Interviewer: An isoleucine near the end of the target offers the starting binder both its side chain and its backbone. It belongs to primosomal replication protein N from Candidatus Kinetoplastibacterium, and the design is an 89-residue minibinder.

The target sequence is: MNVLNLSAMIISRNTIRYNHAGVPILEITLKSFSKVIEAGIERDVNLLINSIVVGDLTNVINKIPNDKEFCVSGFIALKYRNSMSLRFHLQRIINLSD

The starting design is: SEDEITEAVDEIINKGLARFMRAKARADKEEMRRILRRMYRRARKMKLSKRAKRSIRELIRIMAEVAVEAGVSKAELEADEAAEEAAEQ

Backbone model:
Amino acid sequence: MNVLNLSAMIISRNTIRYNHAGVPILEITLKSFSKVIEAGIERDVNLLINSIVVGDLTNVINKIPNDKEFCVSGFIALKYRNSMSLRFHLQRIINLSD
Amino acid sequence: SEDEITEAVDEIINKGLARFMRAKARADKEEMRRILRRMYRRARKMKLSKRAKRSIRELIRIMAEVAVEAGVSKAELEADEAAEEAAEQ
Repeated sequence: MNVLNLSAMIISRNTIRYNHAGVPILEITLKSFSKVIEAGIERDVNLLINSIVVGDLTNVINKIPNDKEFCVSGFIALKYRNSMSLRFHLQRIINLSD
Repeated sequence: SEDEITEAVDEIINKGLARFMRAKARADKEEMRRILRRMYRRARKMKLSKRAKRSIRELIRIMAEVAVEAGVSKAELEADEAAEEAAEQ
């Protein structure tokens, strides 16, 4: 199973581009902040993750303002075969936060 | 609850997204408007908290912005939303 749910906001976004099949692609950077308990100790966790949206969802995600927190689901993969870099593949909107 | 909102977003927004985007690709403005109005109506009729309904309506408004860019009348979309909100009382 490779499923990541995040509460995040968009801190940067590229212009929507299209692959050779005409499928829209949106590349964004997501910022997530959470508090977690690890070994009995509360810690603040900051996450910046390069993300990609492919297909129908691109136009909807692109309309979410940068200052708006929202919840999404997707999967994590390496950016390239031999990369240490990760990419989050955003597949679904869970919710918009107030 | 979070599960309640997630299920409603899936049922109303995520399941309708492919149909909405196909209508946009065909420049079928009336179908885009019908889909959005159906989404508002379903959000009204579902047994959800007021907070959940606000969140879902905000998502529908984002999709309505996509429709306006494709040529659907903003005034008609706003009238459709207002009619569904008034029916909630």

How do they meet?

Designer: Every structure and outcome here reflects a computed view of the interface, not a laboratory measurement. Binder helices 1 and 3 cover that isoleucine, Ile93, its neighbours, and a target helix bearing Val60 and Lys63. Each step makes one or more swaps in the template, the best design so far.

Interviewer: Do Arg38→Glu, Tyr40→Leu and Ile62→Pro together disrupt association with the target?

Designer: Yes, predicted association is weaker. Binder Ile62, in helix 3, rests against target Val60 and Lys63, while the two helix 2 residues have no steady contact. The variant cannot be placed reliably. Proline tends to break helices and is the natural suspect, but this step does not isolate it.

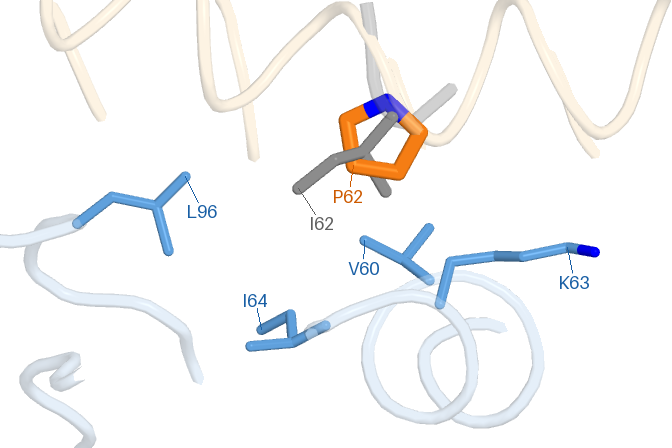
Ile62→Pro laid onto the earlier pose, with the old side chain gray, the new one orange, and target Val60, Lys63, Ile64 and Leu96 blue. Throughout, dashed lines are the polar contacts of just the one model drawn; the text counts only contacts that most of the models share.

Interviewer: Would Ile62→Trp be preferred over the template?

Designer: No, the template is predicted to bind better. Isoleucine's packing on target Val60 and Lys63 gives way to an uncertain pose. The large indole ring may be hard to accommodate in this template's arrangement.

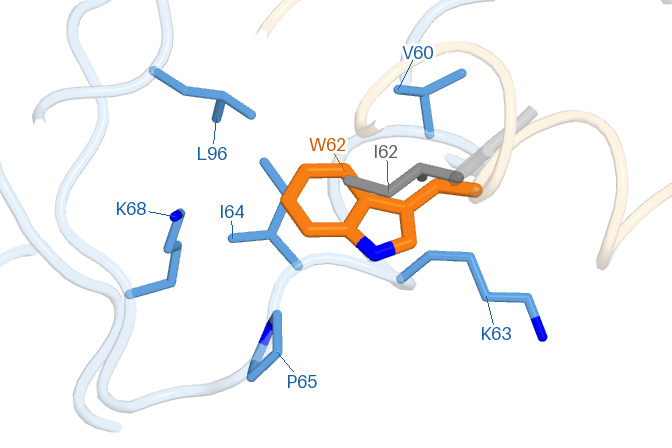
Ile62→Trp beside target Val60, Lys63, Ile64, Pro65, Lys68 and Leu96.

Interviewer: Is Leu17→Phe likely to gain or lose affinity?

Designer: It is predicted to lose affinity. Binder Leu17, in helix 1, lies against target Asp56 and Leu57, and with phenylalanine no dependable complex emerges. A rigid ring may need more room than this spot offers.

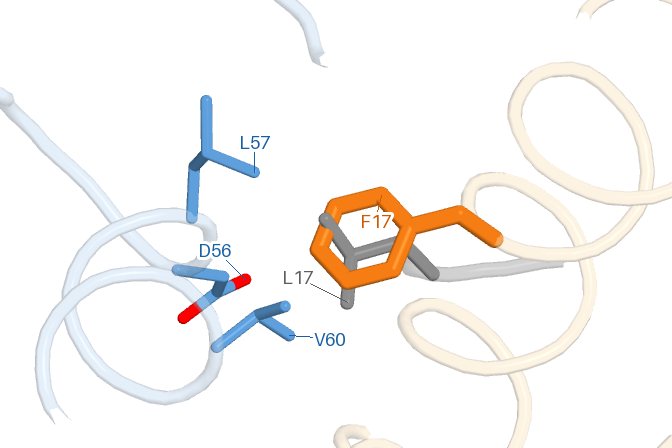
Leu17→Phe near target Asp56, Leu57 and Val60.

Interviewer: Does Leu17→His disrupt association?

Designer: Yes, modelled association suffers. Histidine could in principle hydrogen-bond to target Asp56, which leucine only leans on, yet the binder's placement becomes unclear. Two rings of different polarity both do worse, suggesting a problem of size or shape.

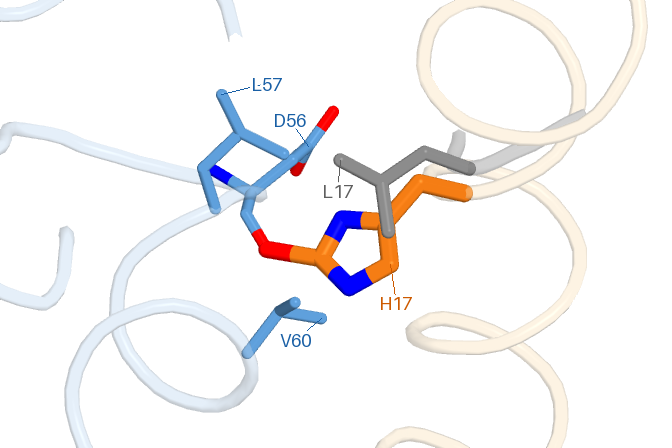
Leu17→His near target Asp56, Leu57 and Val60.

Interviewer: Would Leu17→Ala be preferred for engaging the target?

Designer: Yes, it is predicted to bind better, and it becomes the template. Alanine keeps the contact with target Asp56 and gives up Leu57. Elsewhere, binder Val9 reaches target Ile93 and binder Val66 reaches target Lys63, while binder Ile5 leaves target Asn95. A smaller side chain plausibly lets both helices settle differently.

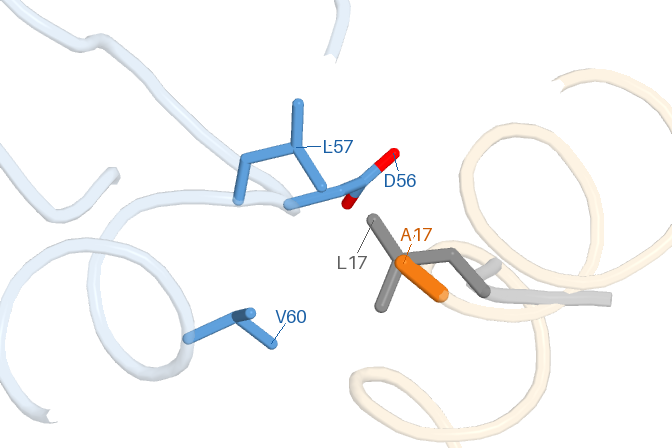
Leu17→Ala near target Asp56, Leu57 and Val60.

Interviewer: Should Glu58→Thr gain or lose affinity?

Designer: It is expected to gain, and the swap is carried forward. In helix 3, binder Glu58 forms a salt bridge with target Lys68 and touches target Leu96. Threonine keeps only the Leu96 contact. Exposed salt bridges often contribute little, but the contacts do not explain the improvement.

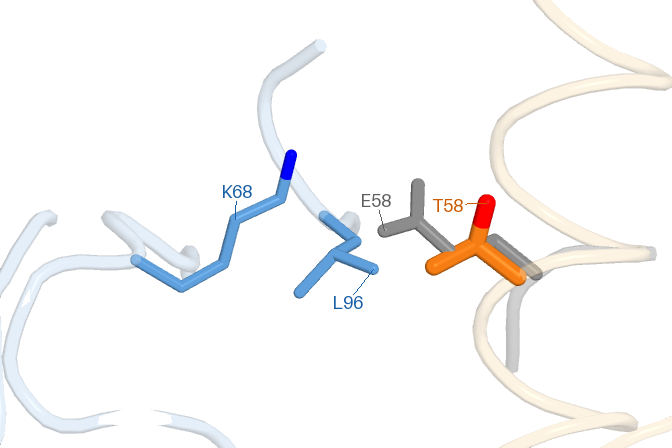
Glu58→Thr with target Lys68 and Leu96.

Interviewer: Does Leu59→Met disrupt association?

Designer: Yes, severely in the prediction. Binder Leu59, in helix 3, nestles against the hydrophobic target residues Ile93 and Leu96, whereas the methionine variant finds no convincing position. Methionine is also hydrophobic, but longer and more flexible, so hydrophobicity alone seems insufficient.

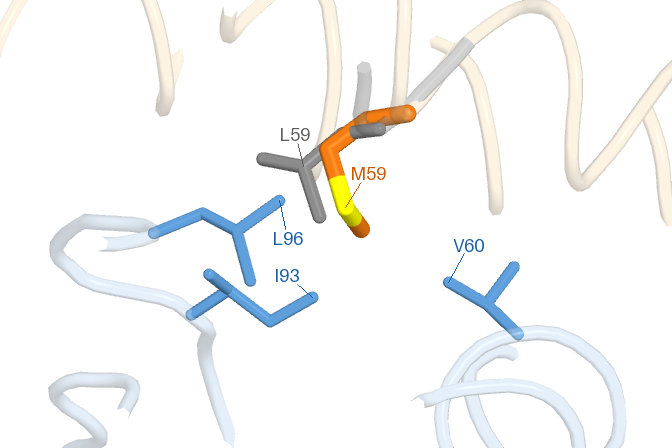
Leu59→Met among target Val60, Ile93 and Leu96.

Interviewer: Would Leu59→Phe be preferred over the template?

Designer: No, the template is predicted to bind far better. Leucine's fit against target Ile93 and Leu96 has no trustworthy counterpart in the variant. With the present binder residues around it, the ring probably cannot find a comfortable seat.

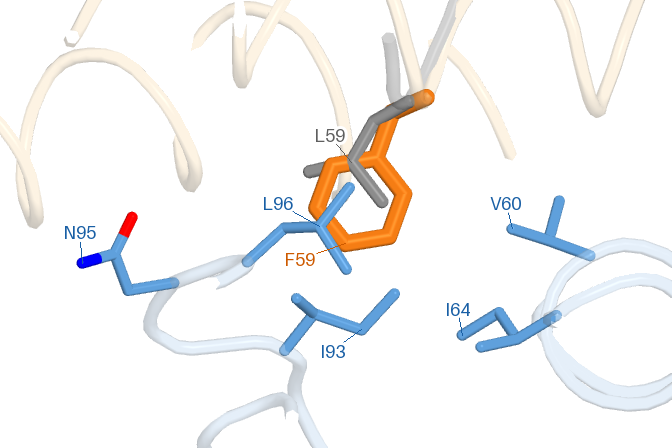
Leu59→Phe among target Val60, Ile64, Ile93, Asn95 and Leu96.

Interviewer: Is Ala18→Lys likely to gain or lose affinity?

Designer: Likely neither; predicted affinity holds, and the template stays. Binder Ala18, in helix 1, only grazes target Asp56. Lysine packs against it, but no salt bridge appears despite their opposite charges.

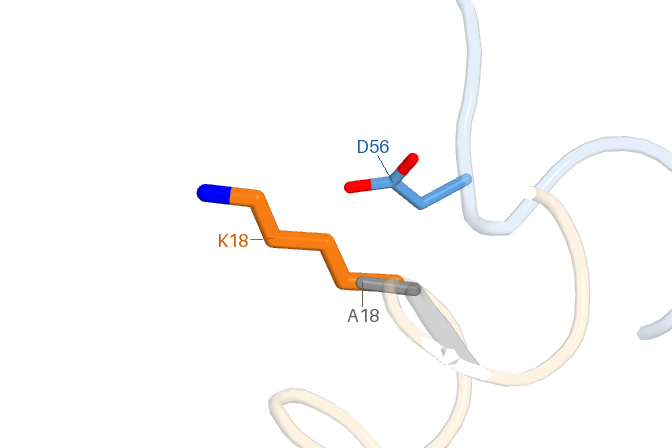
Ala18→Lys beside target Asp56.

Interviewer: Does Thr6→Ile disrupt association?

Designer: No, computed association is about the same, so threonine remains. Either side chain at this helix 1 position rests on target Ile94, and making the contact more hydrophobic brings no evident benefit.

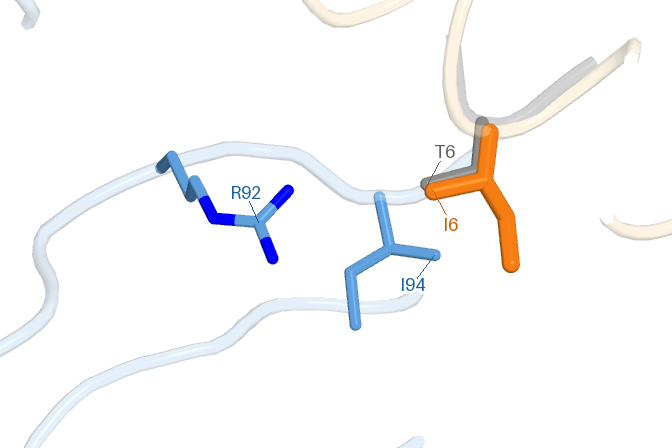
Thr6→Ile with target Arg92 and Ile94.

Interviewer: Would Ala18→Leu be preferred for engaging the target?

Designer: No, the template is expected to bind better. Leucine presses on target Asp56, which alanine hardly reaches. Covering a carboxylate with a purely nonpolar group may deprive it of water, a cost that lysine's charge could offset.

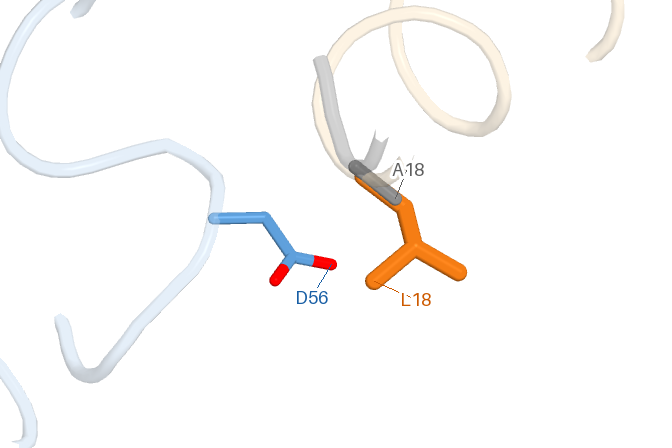
Ala18→Leu beside target Asp56.

Interviewer: Should Leu59→Arg gain or lose affinity?

Designer: It is predicted to lose a great deal. The swap puts a charge where leucine meets target Ile93 and Leu96, and the docking becomes uncertain. Those nonpolar side chains presumably offer nothing to compensate for burying it.

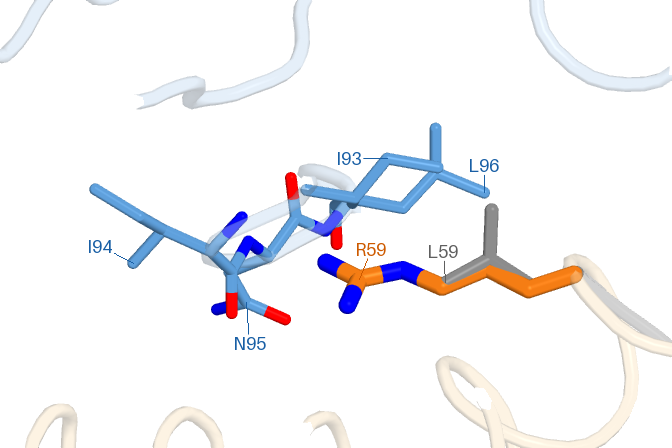
Leu59→Arg laid onto the earlier pose, with target Ile93, Ile94, Asn95 and Leu96.

Interviewer: Does Asn14→Asp disrupt association?

Designer: Yes, predicted association is far weaker. Binder Asn14, in helix 1, touches target Arg92 and hydrogen-bonds to the backbone of target Ile93. Aspartate has nearly the same shape, yet yields no well-defined complex. It adds a charge and lacks the amide's hydrogen-bond donor, so losing that backbone bond is a likely cause.

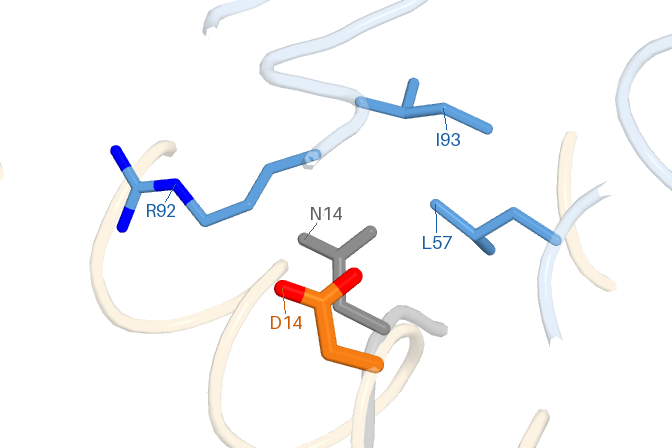
Asn14→Asp near target Leu57, Arg92 and Ile93.

Interviewer: Would Met21→Tyr be preferred over the template?

Designer: No, the template binds far better in the prediction. Binder Met21, in helix 1, lies across target Asp56 and Asn59, and with tyrosine the pose is in doubt. A flexible chain may follow this surface in a way a stiff ring cannot.

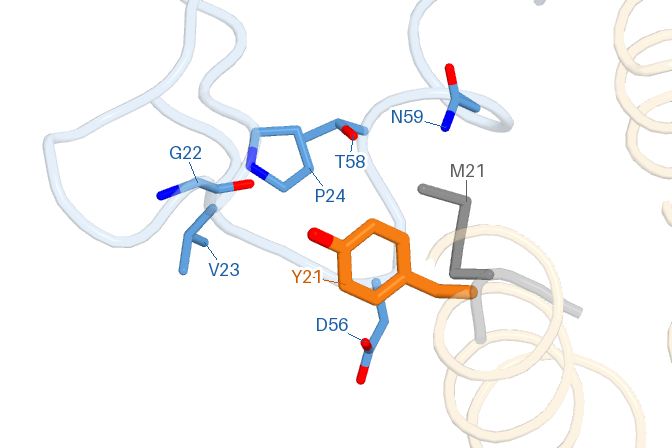
Met21→Tyr near target Pro24, Asp56, Thr58 and Asn59.

Interviewer: On the current template, is Ile62→Trp likely to gain or lose affinity?

Designer: It is predicted to gain a great deal, and it joins the template. Isoleucine here touches target Val60, Lys63 and Ile64. Tryptophan leaves Val60, keeps the others and extends to target Pro65 and Leu96. Binder Glu65 gains a salt bridge with target Lys63, while binder Ser55 loses its hydrogen bond to the backbone of target Leu96.

The same swap does worse in the starting design, and the two templates differ only by Leu17→Ala and Glu58→Thr. One or both may make room for the ring.

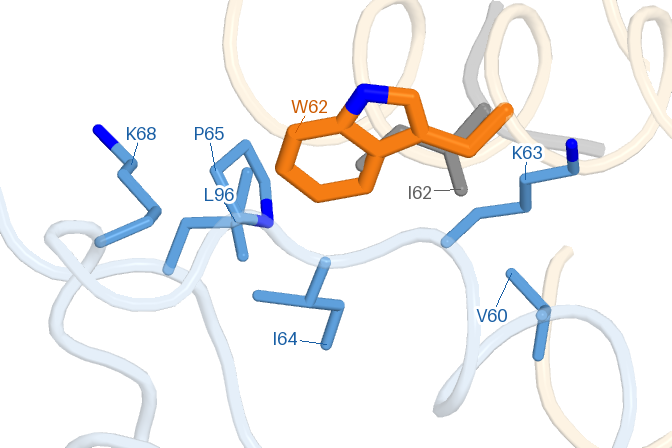
Ile62→Trp with target Val60, Lys63, Ile64, Pro65, Lys68 and Leu96.

Interviewer: Do Ser55→Tyr, Thr58→Glu and Leu59→Phe together disrupt association?

Designer: No, predicted association improves, and all three helix 3 swaps are kept. Where serine touches only target Leu96, binder Tyr55 also meets target Phe70, Ile93 and Asn95, and hydrogen-bonds to the backbone of target Cys71 and Ile94. Binder Glu58 trades threonine's Leu96 contact for the salt bridge with target Lys68. Binder Phe59 keeps target Ile93, leaves Leu96, and reaches Ile64 and Phe70.

Elsewhere, binder Ile13 and Asn14 gain packing on target Ile93, and binder Val9 on target Asn95. Binder Asp10 loses its salt bridge with target Arg92, binder Ala17 leaves target Asp56, and binder Trp62 leaves target Leu96.

No single swap can take the credit. Leu59→Phe alone does far worse on an earlier template, so its fit probably depends on neighbours such as binder Tyr55 or Trp62.

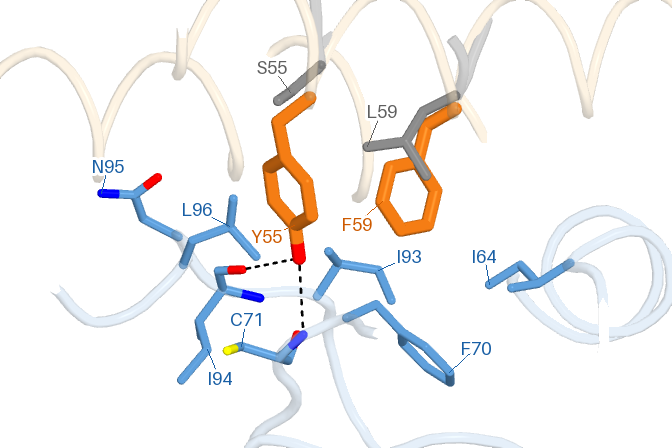
Ser55→Tyr and Leu59→Phe among target Ile64, Phe70, Cys71, Ile93, Ile94, Asn95 and Leu96.

Interviewer: Which design is best overall?

Designer: The one from that step, which has a confidently modelled interface and is predicted to bind far better than the start. It carries Leu17→Ala, Ser55→Tyr, Leu59→Phe and Ile62→Trp, with position 58 back at glutamate.

Its sequence is: SEDEITEAVDEIINKGAARFMRAKARADKEEMRRILRRMYRRARKMKLSKRAKRYIREFIRWMAEVAVEAGVSKAELEADEAAEEAAEQ

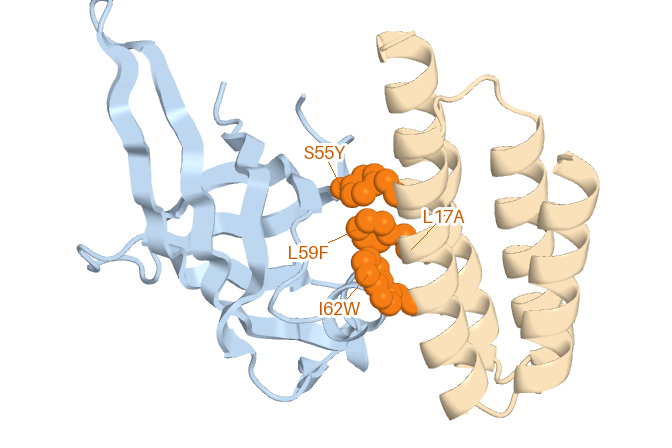
The whole final complex, with the target pale blue, the binder pale orange, and side chains that differ from the start as orange spheres.

Interviewer: What does this target want from a binder?

Designer: The predictions favor an aromatic group on binder helix 3, with Tyr55, Phe59 and Trp62 together covering target Ile64, Pro65, Phe70, Ile93 and Leu96. Beside them, binder Glu58 and Glu69 pair with target Lys68 and Lys63, although the Lys68 bridge is dispensable in an earlier template. On binder helix 1, they favor an amide at 14 for the backbone of target Ile93, a small residue at 17 and flexible methionine at 21.

They disfavor aspartate at binder position 14, rings at 17, leucine at 18, tyrosine at 21, methionine or arginine at 59, and probably proline at 62. The rings at 59 and 62 are favored only in suitable company, so a swap that does poorly on one template can deserve another try once the rest of the interface changes.